Client: The target is a predicted transcriptional regulator from Coprococcus catus: MDHSESPIILRLKKATTELLLLSLLDEEDMYGYQLASEIKQRSHELCACKETSLYPILNRLLEKDLVSTSNVVTEKKKIRVYYHLSKTGKEYYEDMKKNYAAYITTVNNFLKLEV

The starting design is a 94-residue minibinder: GKLPIEIEMSDNGDEIVFVVRVSDPDDEKAKKLVKKMQKEALKLTEEFASKFGLSIFSDPGDFDYDNEDYDEAFDEFMRKLQKLKDKAEKAKAQ

Computed backbone of the complex, before any changes:
């Protein structure tokens, strides 16, 4: 973790990474590196996370039955772990996305920010 | 009777796929078993990858998969995964 990173960005990353992971898995099943790479690419690196941050989040999602996993070994003996959004995970994601939108709209209005 | 669990370890020529999933989402015993098996498979995968400085969340870079130490560890990993599959099949039948 870069200690010079803005405290507000650090807090927002911790608060939103789960939602970003769920949004990616709502699009398609993805393996671990793919998830990390997509977050980095789509956020223009603002939300980039180290593997030590992603694994605990994905493990919690697995414990809550919001995602599931499968193991795939490619023709060159590369091993990938794919994550799959469950039906319960989809419902959770939709609810969390709605709550996030309401919360951020309220905060932006309070701060008099234009989006 | 059998637990409503789907277990697959297949080789389609290009990939070997190991999957355990619940076929009846309302069966709590099946869900618990599937979660346990998925966590064990994930742990085996992480342990194997870490022996070579690899991670399921990062780019392997220029790692040379064509080496004898990797092949031996990979064969051991595949044997453990097969044992996990057999364990899951036995639990499904009970």
């Amino acid at each position: 973790m870069d200690h010079s990173e803005s405290p507000i960005i650090l807090r927002l990353k911790k608060a939103t990474t789960e939602l970003l992971l769920l949004s990616l898995l709502d699009e398609e099943d993805m393996y671990g590196y793919q998830l990390a790479s997509e977050i980095k690419q789509r956020s223009h690196e603002l939300c980039a996370c180290k593997e030590t941050s992603l694994y605990p989040i994905l493990n919690r999602l697995l414990e809550k039955d919001l995602v599931s996993t499968s193991n795939v070994v490619t023709e060159k003996k590369k091993i990938r772990v794919y994550y799959h959004l469950s039906k319960t995970g989809k419902e959770y994601y939709e609810d969390m996305k709605k709550n996030y939108a309401a919360y951020i709209t309220t905060v932006n209005n309070f701060l008099k920010l234009e989006v | 009777g059998k637990l409503p669990i789907e277990i697959e370890m297949s080789d389609n020529g290009d990939e070997i796929v190991f999957v355990v999933r619940v076929s009846d989402p309302d069966d709590e015993k099946a869900k618990k078993l599937v979660k346990k098996m998925q966590k064990e498979a994930l742990k085996l995968t992480e342990e194997f990858a870490s022996k070579f400085g690899l991670s399921i969340f990062s780019d392997p870079g220029d790692f040379d998969y064509d080496n004898e130490d990797y092949d031996e560890a990979f064969d051991e990993f595949m044997r453990k995964l097969q044992k996990l599959k057999d364990k899951a099949e036995k639990a499904k039948a009970q």

How does it sit?

Consultant: Every structure and binding verdict here is computed, not measured. The binder's second strand pairs with the target's strand at N71 and V73. Its first helix lies across target Y55, E63 and V81, the following loop reaches target Y33 and E51, and its second helix meets target V73, K77 and I79.

Client: The first trial is D14I, in a loop where binder D14 shares a backbone hydrogen bond with target E75. Would you predict a stronger or weaker binder?

Consultant: Weaker, so the start remains the incumbent. The bond survives and binder V19 gains contact with target S70, so the contacts don't explain the loss.

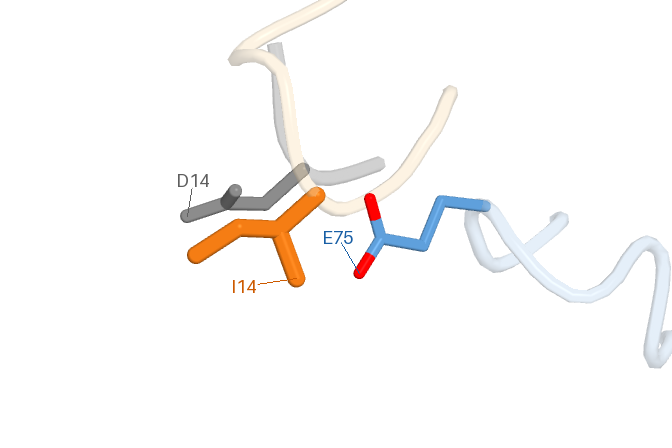
D14I beside target E75, with the old side chain gray, the new one orange and target residues blue. Only one of the repeated predictions is pictured each time, with dashes for its possible hydrogen bonds; only those that persist from model to model count as bonds in the text.

Client: Next, D14K comes with Y65S, whose loop tyrosine rests against target K78. Would that hurt the binder's grip?

Consultant: No, it should improve, and both swaps carry forward. K14 keeps the backbone bond and S65 only grazes target K76, while binder I56, D59 and P60 gain interactions with target Y55, Y33 and Y31, respectively. Lysine may suit the acidic E75, or the long loop may settle better; neither swap can take sole credit.

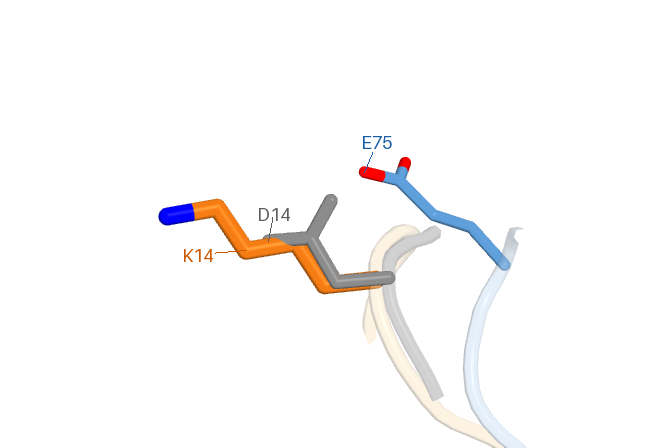
D14K beside target E75.

Client: Binder K14 and F63 bond through their backbones to target E75 and K78. Would K14Y with F63Y help or hurt?

Consultant: Neither, really, by prediction, so the incumbent stays. Y14 keeps its bond, which needs no particular side chain, while Y63 just brushes K78.

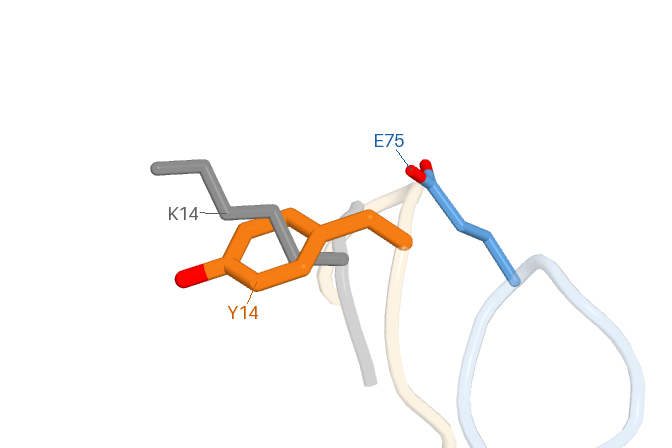
K14Y beside target E75.

Client: Binder loop residue S58 skims target Y33. Is S58N likely to hurt the interaction?

Consultant: No, it probably stays the same, and serine remains. Binder D59 loses its hydrogen bond to Y33, but binder P60 settles against target K78, perhaps compensating. N58 itself stays peripheral.

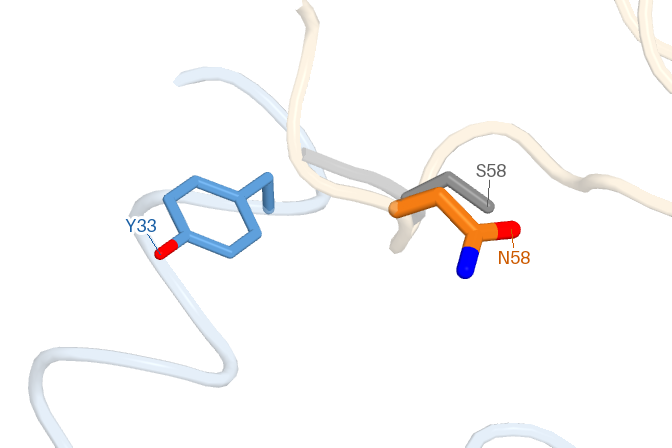
S58N beside target Y33.

Client: In that loop, F57 nestles among target G32, E51, L54, Y55 and L58. Where does F57T land relative to the incumbent?

Consultant: Far below it in predicted binding. Threonine keeps G32 and E51, bonding to the latter's backbone, but loses L54, Y55 and L58. Binder S55 also loses its bond to E51. A small polar group probably cannot fill this hydrophobic patch.

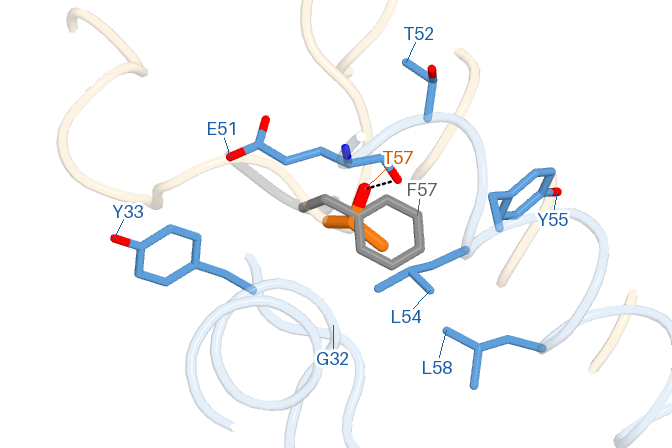
F57T among target G32, E51, L54, Y55 and L58.

Client: Binder I16 pairs backbones with target V73. Would I16L make a stronger or weaker binder?

Consultant: Neither; predicted binding is comparable, and isoleucine stays. The pairing holds, though binder T45 loses contact with target I79, and binder P60 its backbone bond to target K78. Similar hydrophobic bulk seems sufficient.

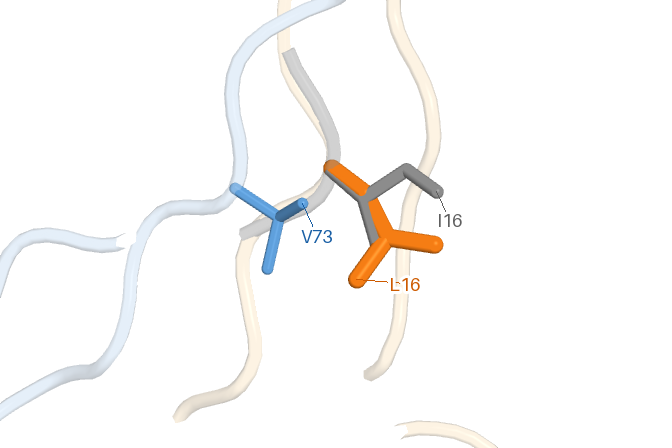
I16L beside target V73.

Client: Binder F18 pairs backbones with target N71, and binder F77 leans on target I79. Would F18L with F77R hurt the grip?

Consultant: Yes, it is predicted to weaken binding greatly, and no reliable placement emerges. Putting a charge against hydrophobic I79 is a plausible cause, but the swaps aren't separated.

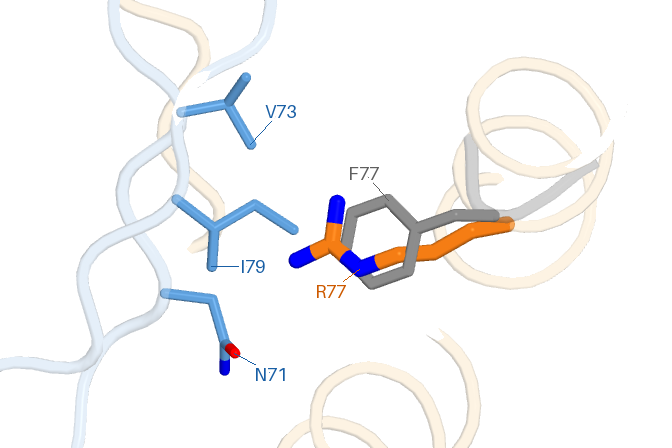
F77R near target N71, V73 and I79.

Client: Back at the serine skimming target Y33, would S58V help or hurt?

Consultant: Hurt badly, in the prediction, leaving the binding mode uncertain. Since asparagine is tolerated, valine's greasiness or its branching next to the backbone may disturb the loop.

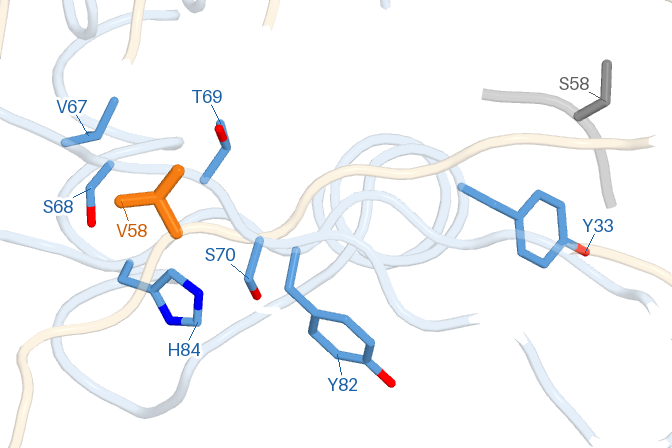
S58V overlaid on the incumbent's pose, with target residues including Y33, T69 and Y82.

Client: In the binder's first helix, A41 lightly touches target N71. Is A41G likely to hurt?

Consultant: No, it should actually help, and it joins the incumbent. The G41 backbone bonds to N71, while binder L81 and Y70 gain packing against target N71 and K77. Glycine usually costs helix stability, but removing the methyl may allow a closer approach.

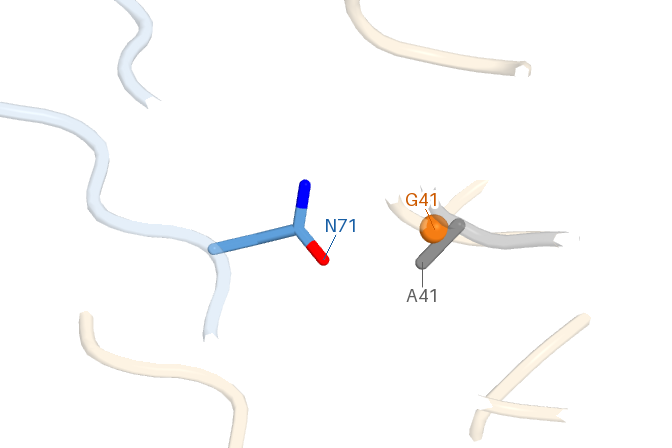
A41G beside target N71.

Client: Its neighbor L42 rests on target V81. Where does L42I land?

Consultant: Above the incumbent in the predictions, so it is kept. I42 holds V81 and adds target T69, although binder Y70 loses its new packing. Isoleucine's shape may fit this strand surface better.

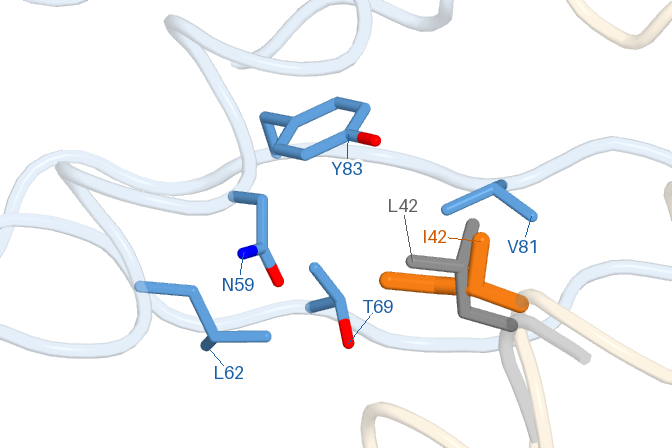
L42I among target N59, L62, T69, V81 and Y83.

Client: Binder E46 and S55 hydrogen-bond to target Y55 and E51, respectively. Stronger or weaker with E46D and S55T?

Consultant: Much weaker, as modelled, with no trustworthy pose. Aspartate may fall short, or threonine may crowd the loop; this trial alone cannot say which.

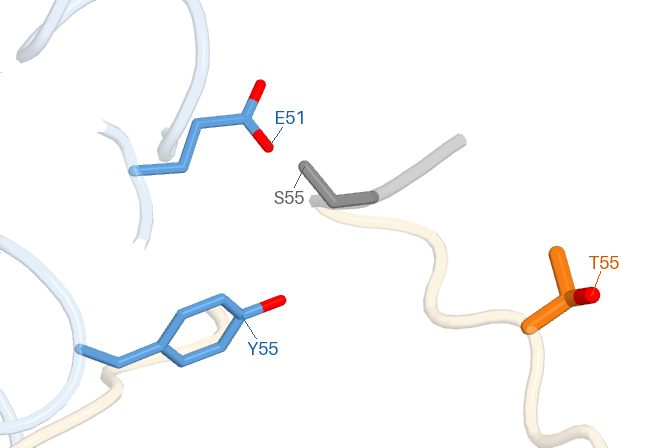
S55T overlaid on the incumbent's pose, near target E51 and Y55.

Client: Binder S23 sits in a loop without lasting target contact. Would S23T hurt the grip?

Consultant: Yes, predicted binding drops sharply, and the binder finds no clear position. The contacts don't explain this; the added methyl might upset the binder's own shape.

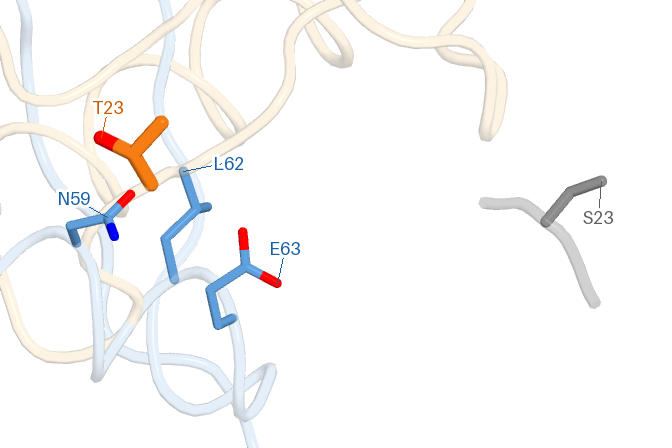
S23T overlaid on the incumbent's pose, with target N59, L62 and E63.

Client: Binder I16 pairs with target V73, while binder K35 touches target L62 and E63 and forms a salt bridge with D65. Would I16T with K35R help or hurt?

Consultant: Hurt severely, by prediction, and the complex becomes uncertain. Arginine keeps the charge, whereas threonine sheds hydrophobic bulk, but either could be responsible.

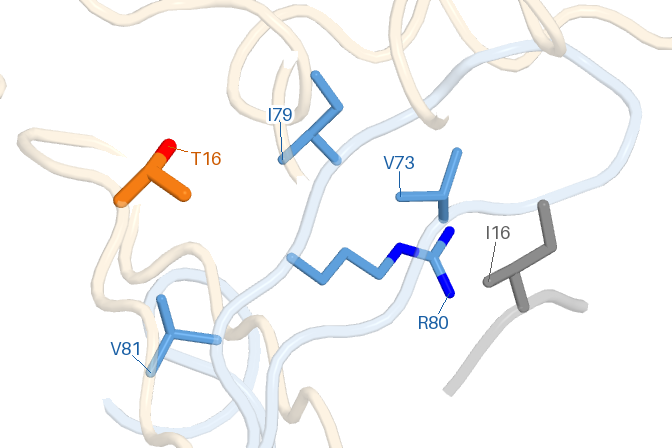
I16T overlaid on the incumbent's pose, with target V73, I79, R80 and V81.

Client: F74, in the binder's second helix, lies against target V73, K77 and I79. Is F74L likely to hurt?

Consultant: Yes, it likely hurts a great deal. No dependable arrangement is found. Leucine is still hydrophobic, so the ring's size and flat face probably matter.

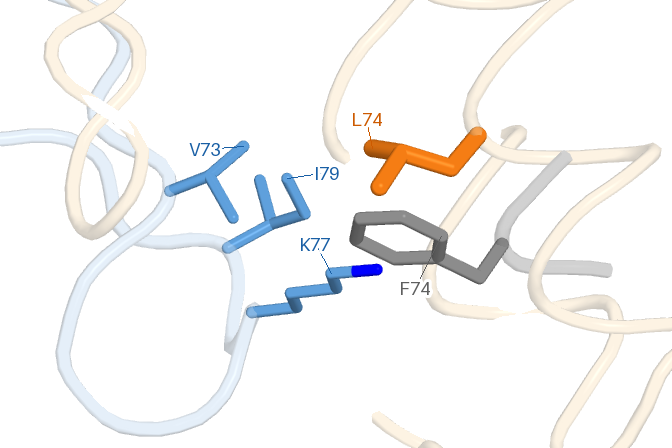
F74L among target V73, K77 and I79.

Client: Binder R21 has no persistent target contact, and binder E46 bonds to target Y55. Where does R21T with E46D land?

Consultant: On par in the predictions, so the incumbent stands. T21 stays clear of the target, D46 lets go of Y55, and binder V19 meets target S70. The E46 bond looks dispensable, which casts suspicion on S55T in the earlier pair.

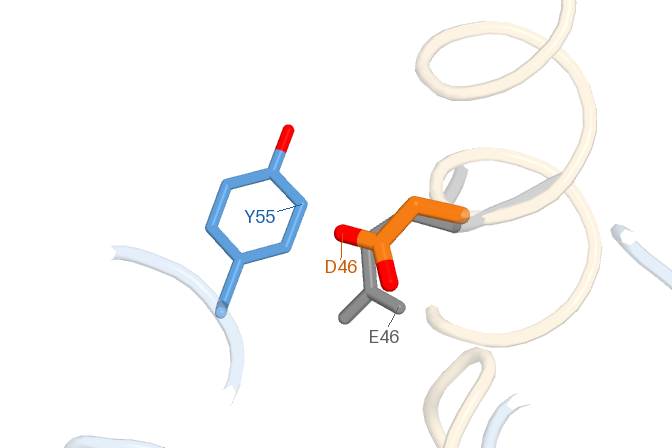
E46D beside target Y55.

Client: What about I16T alone, at the pairing with target V73: stronger or weaker?

Consultant: Far weaker, as computed, with no credible placement, so this swap could account for the loss seen alongside K35R. Since leucine is tolerated, hydrophobic bulk probably holds this strand in place.

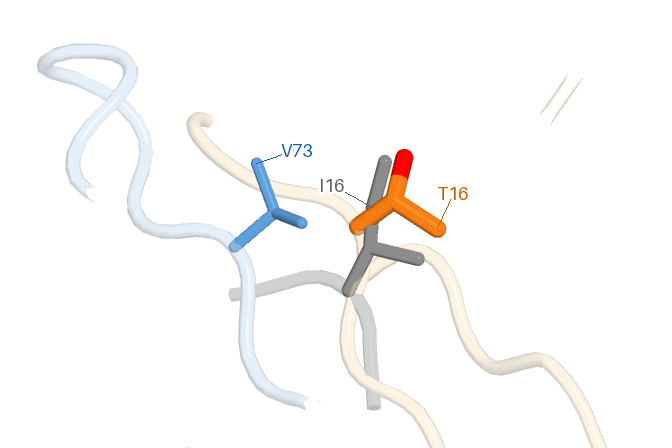
I16T overlaid on the incumbent's pose, beside target V73.

Client: Binder I56 pairs backbones with target Y33 and touches Y55, while binder L81 contacts target N71. Would I56V with L81I hurt the grip?

Consultant: Yes, it should weaken binding. V56 loses that pairing and merely grazes target G32, Y33 and V81, and I81 hardly reaches N71, though binder V19 gains target S70. Looser contact at either site could explain it.

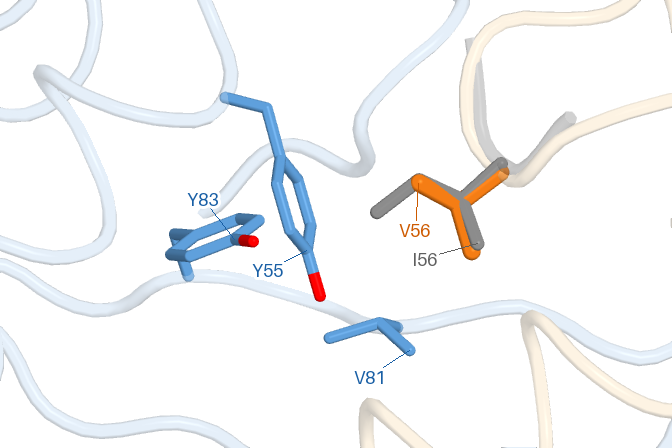
I56V near target Y55, V81 and Y83.

Client: Which design is best overall?

Consultant: The one carrying D14K, Y65S, A41G and L42I. Its interface is confidently modelled, and it is predicted to bind far better than the start: GKLPIEIEMSDNGKEIVFVVRVSDPDDEKAKKLVKKMQKEGIKLTEEFASKFGLSIFSDPGDFDSDNEDYDEAFDEFMRKLQKLKDKAEKAKAQ

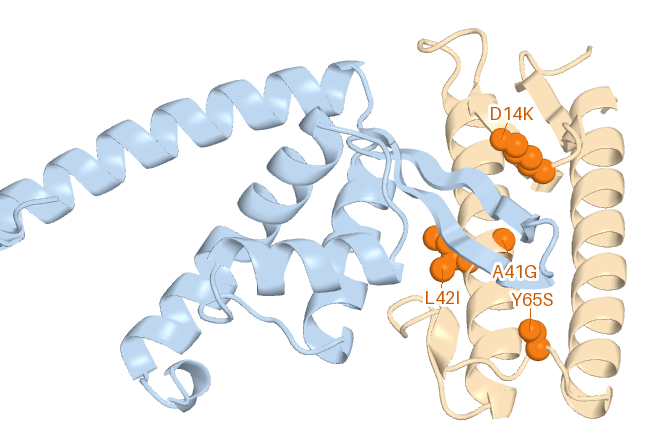
The final complex, target pale blue and binder pale orange, with side chains that differ from the start as orange spheres.

Client: So what does this target want from a binder?

Consultant: The predictions favor backbone pairing along target N71, V73 and E75, supported by isoleucine or leucine at binder position 16. They favor phenylalanine at binder 57, against target L54, Y55 and L58, and at binder 74, against target V73 and I79. In the binder's first helix, they prefer glycine at 41 and isoleucine at 42. Paired swaps give less certain support for binder K14 and S65, and for keeping F18, S55, I56, F77 and L81.

They disfavor shrinking the rings at binder 57 and 74, putting threonine at 16, and introducing side chains that branch next to the backbone at loop positions 14, 23, 58 and probably 55.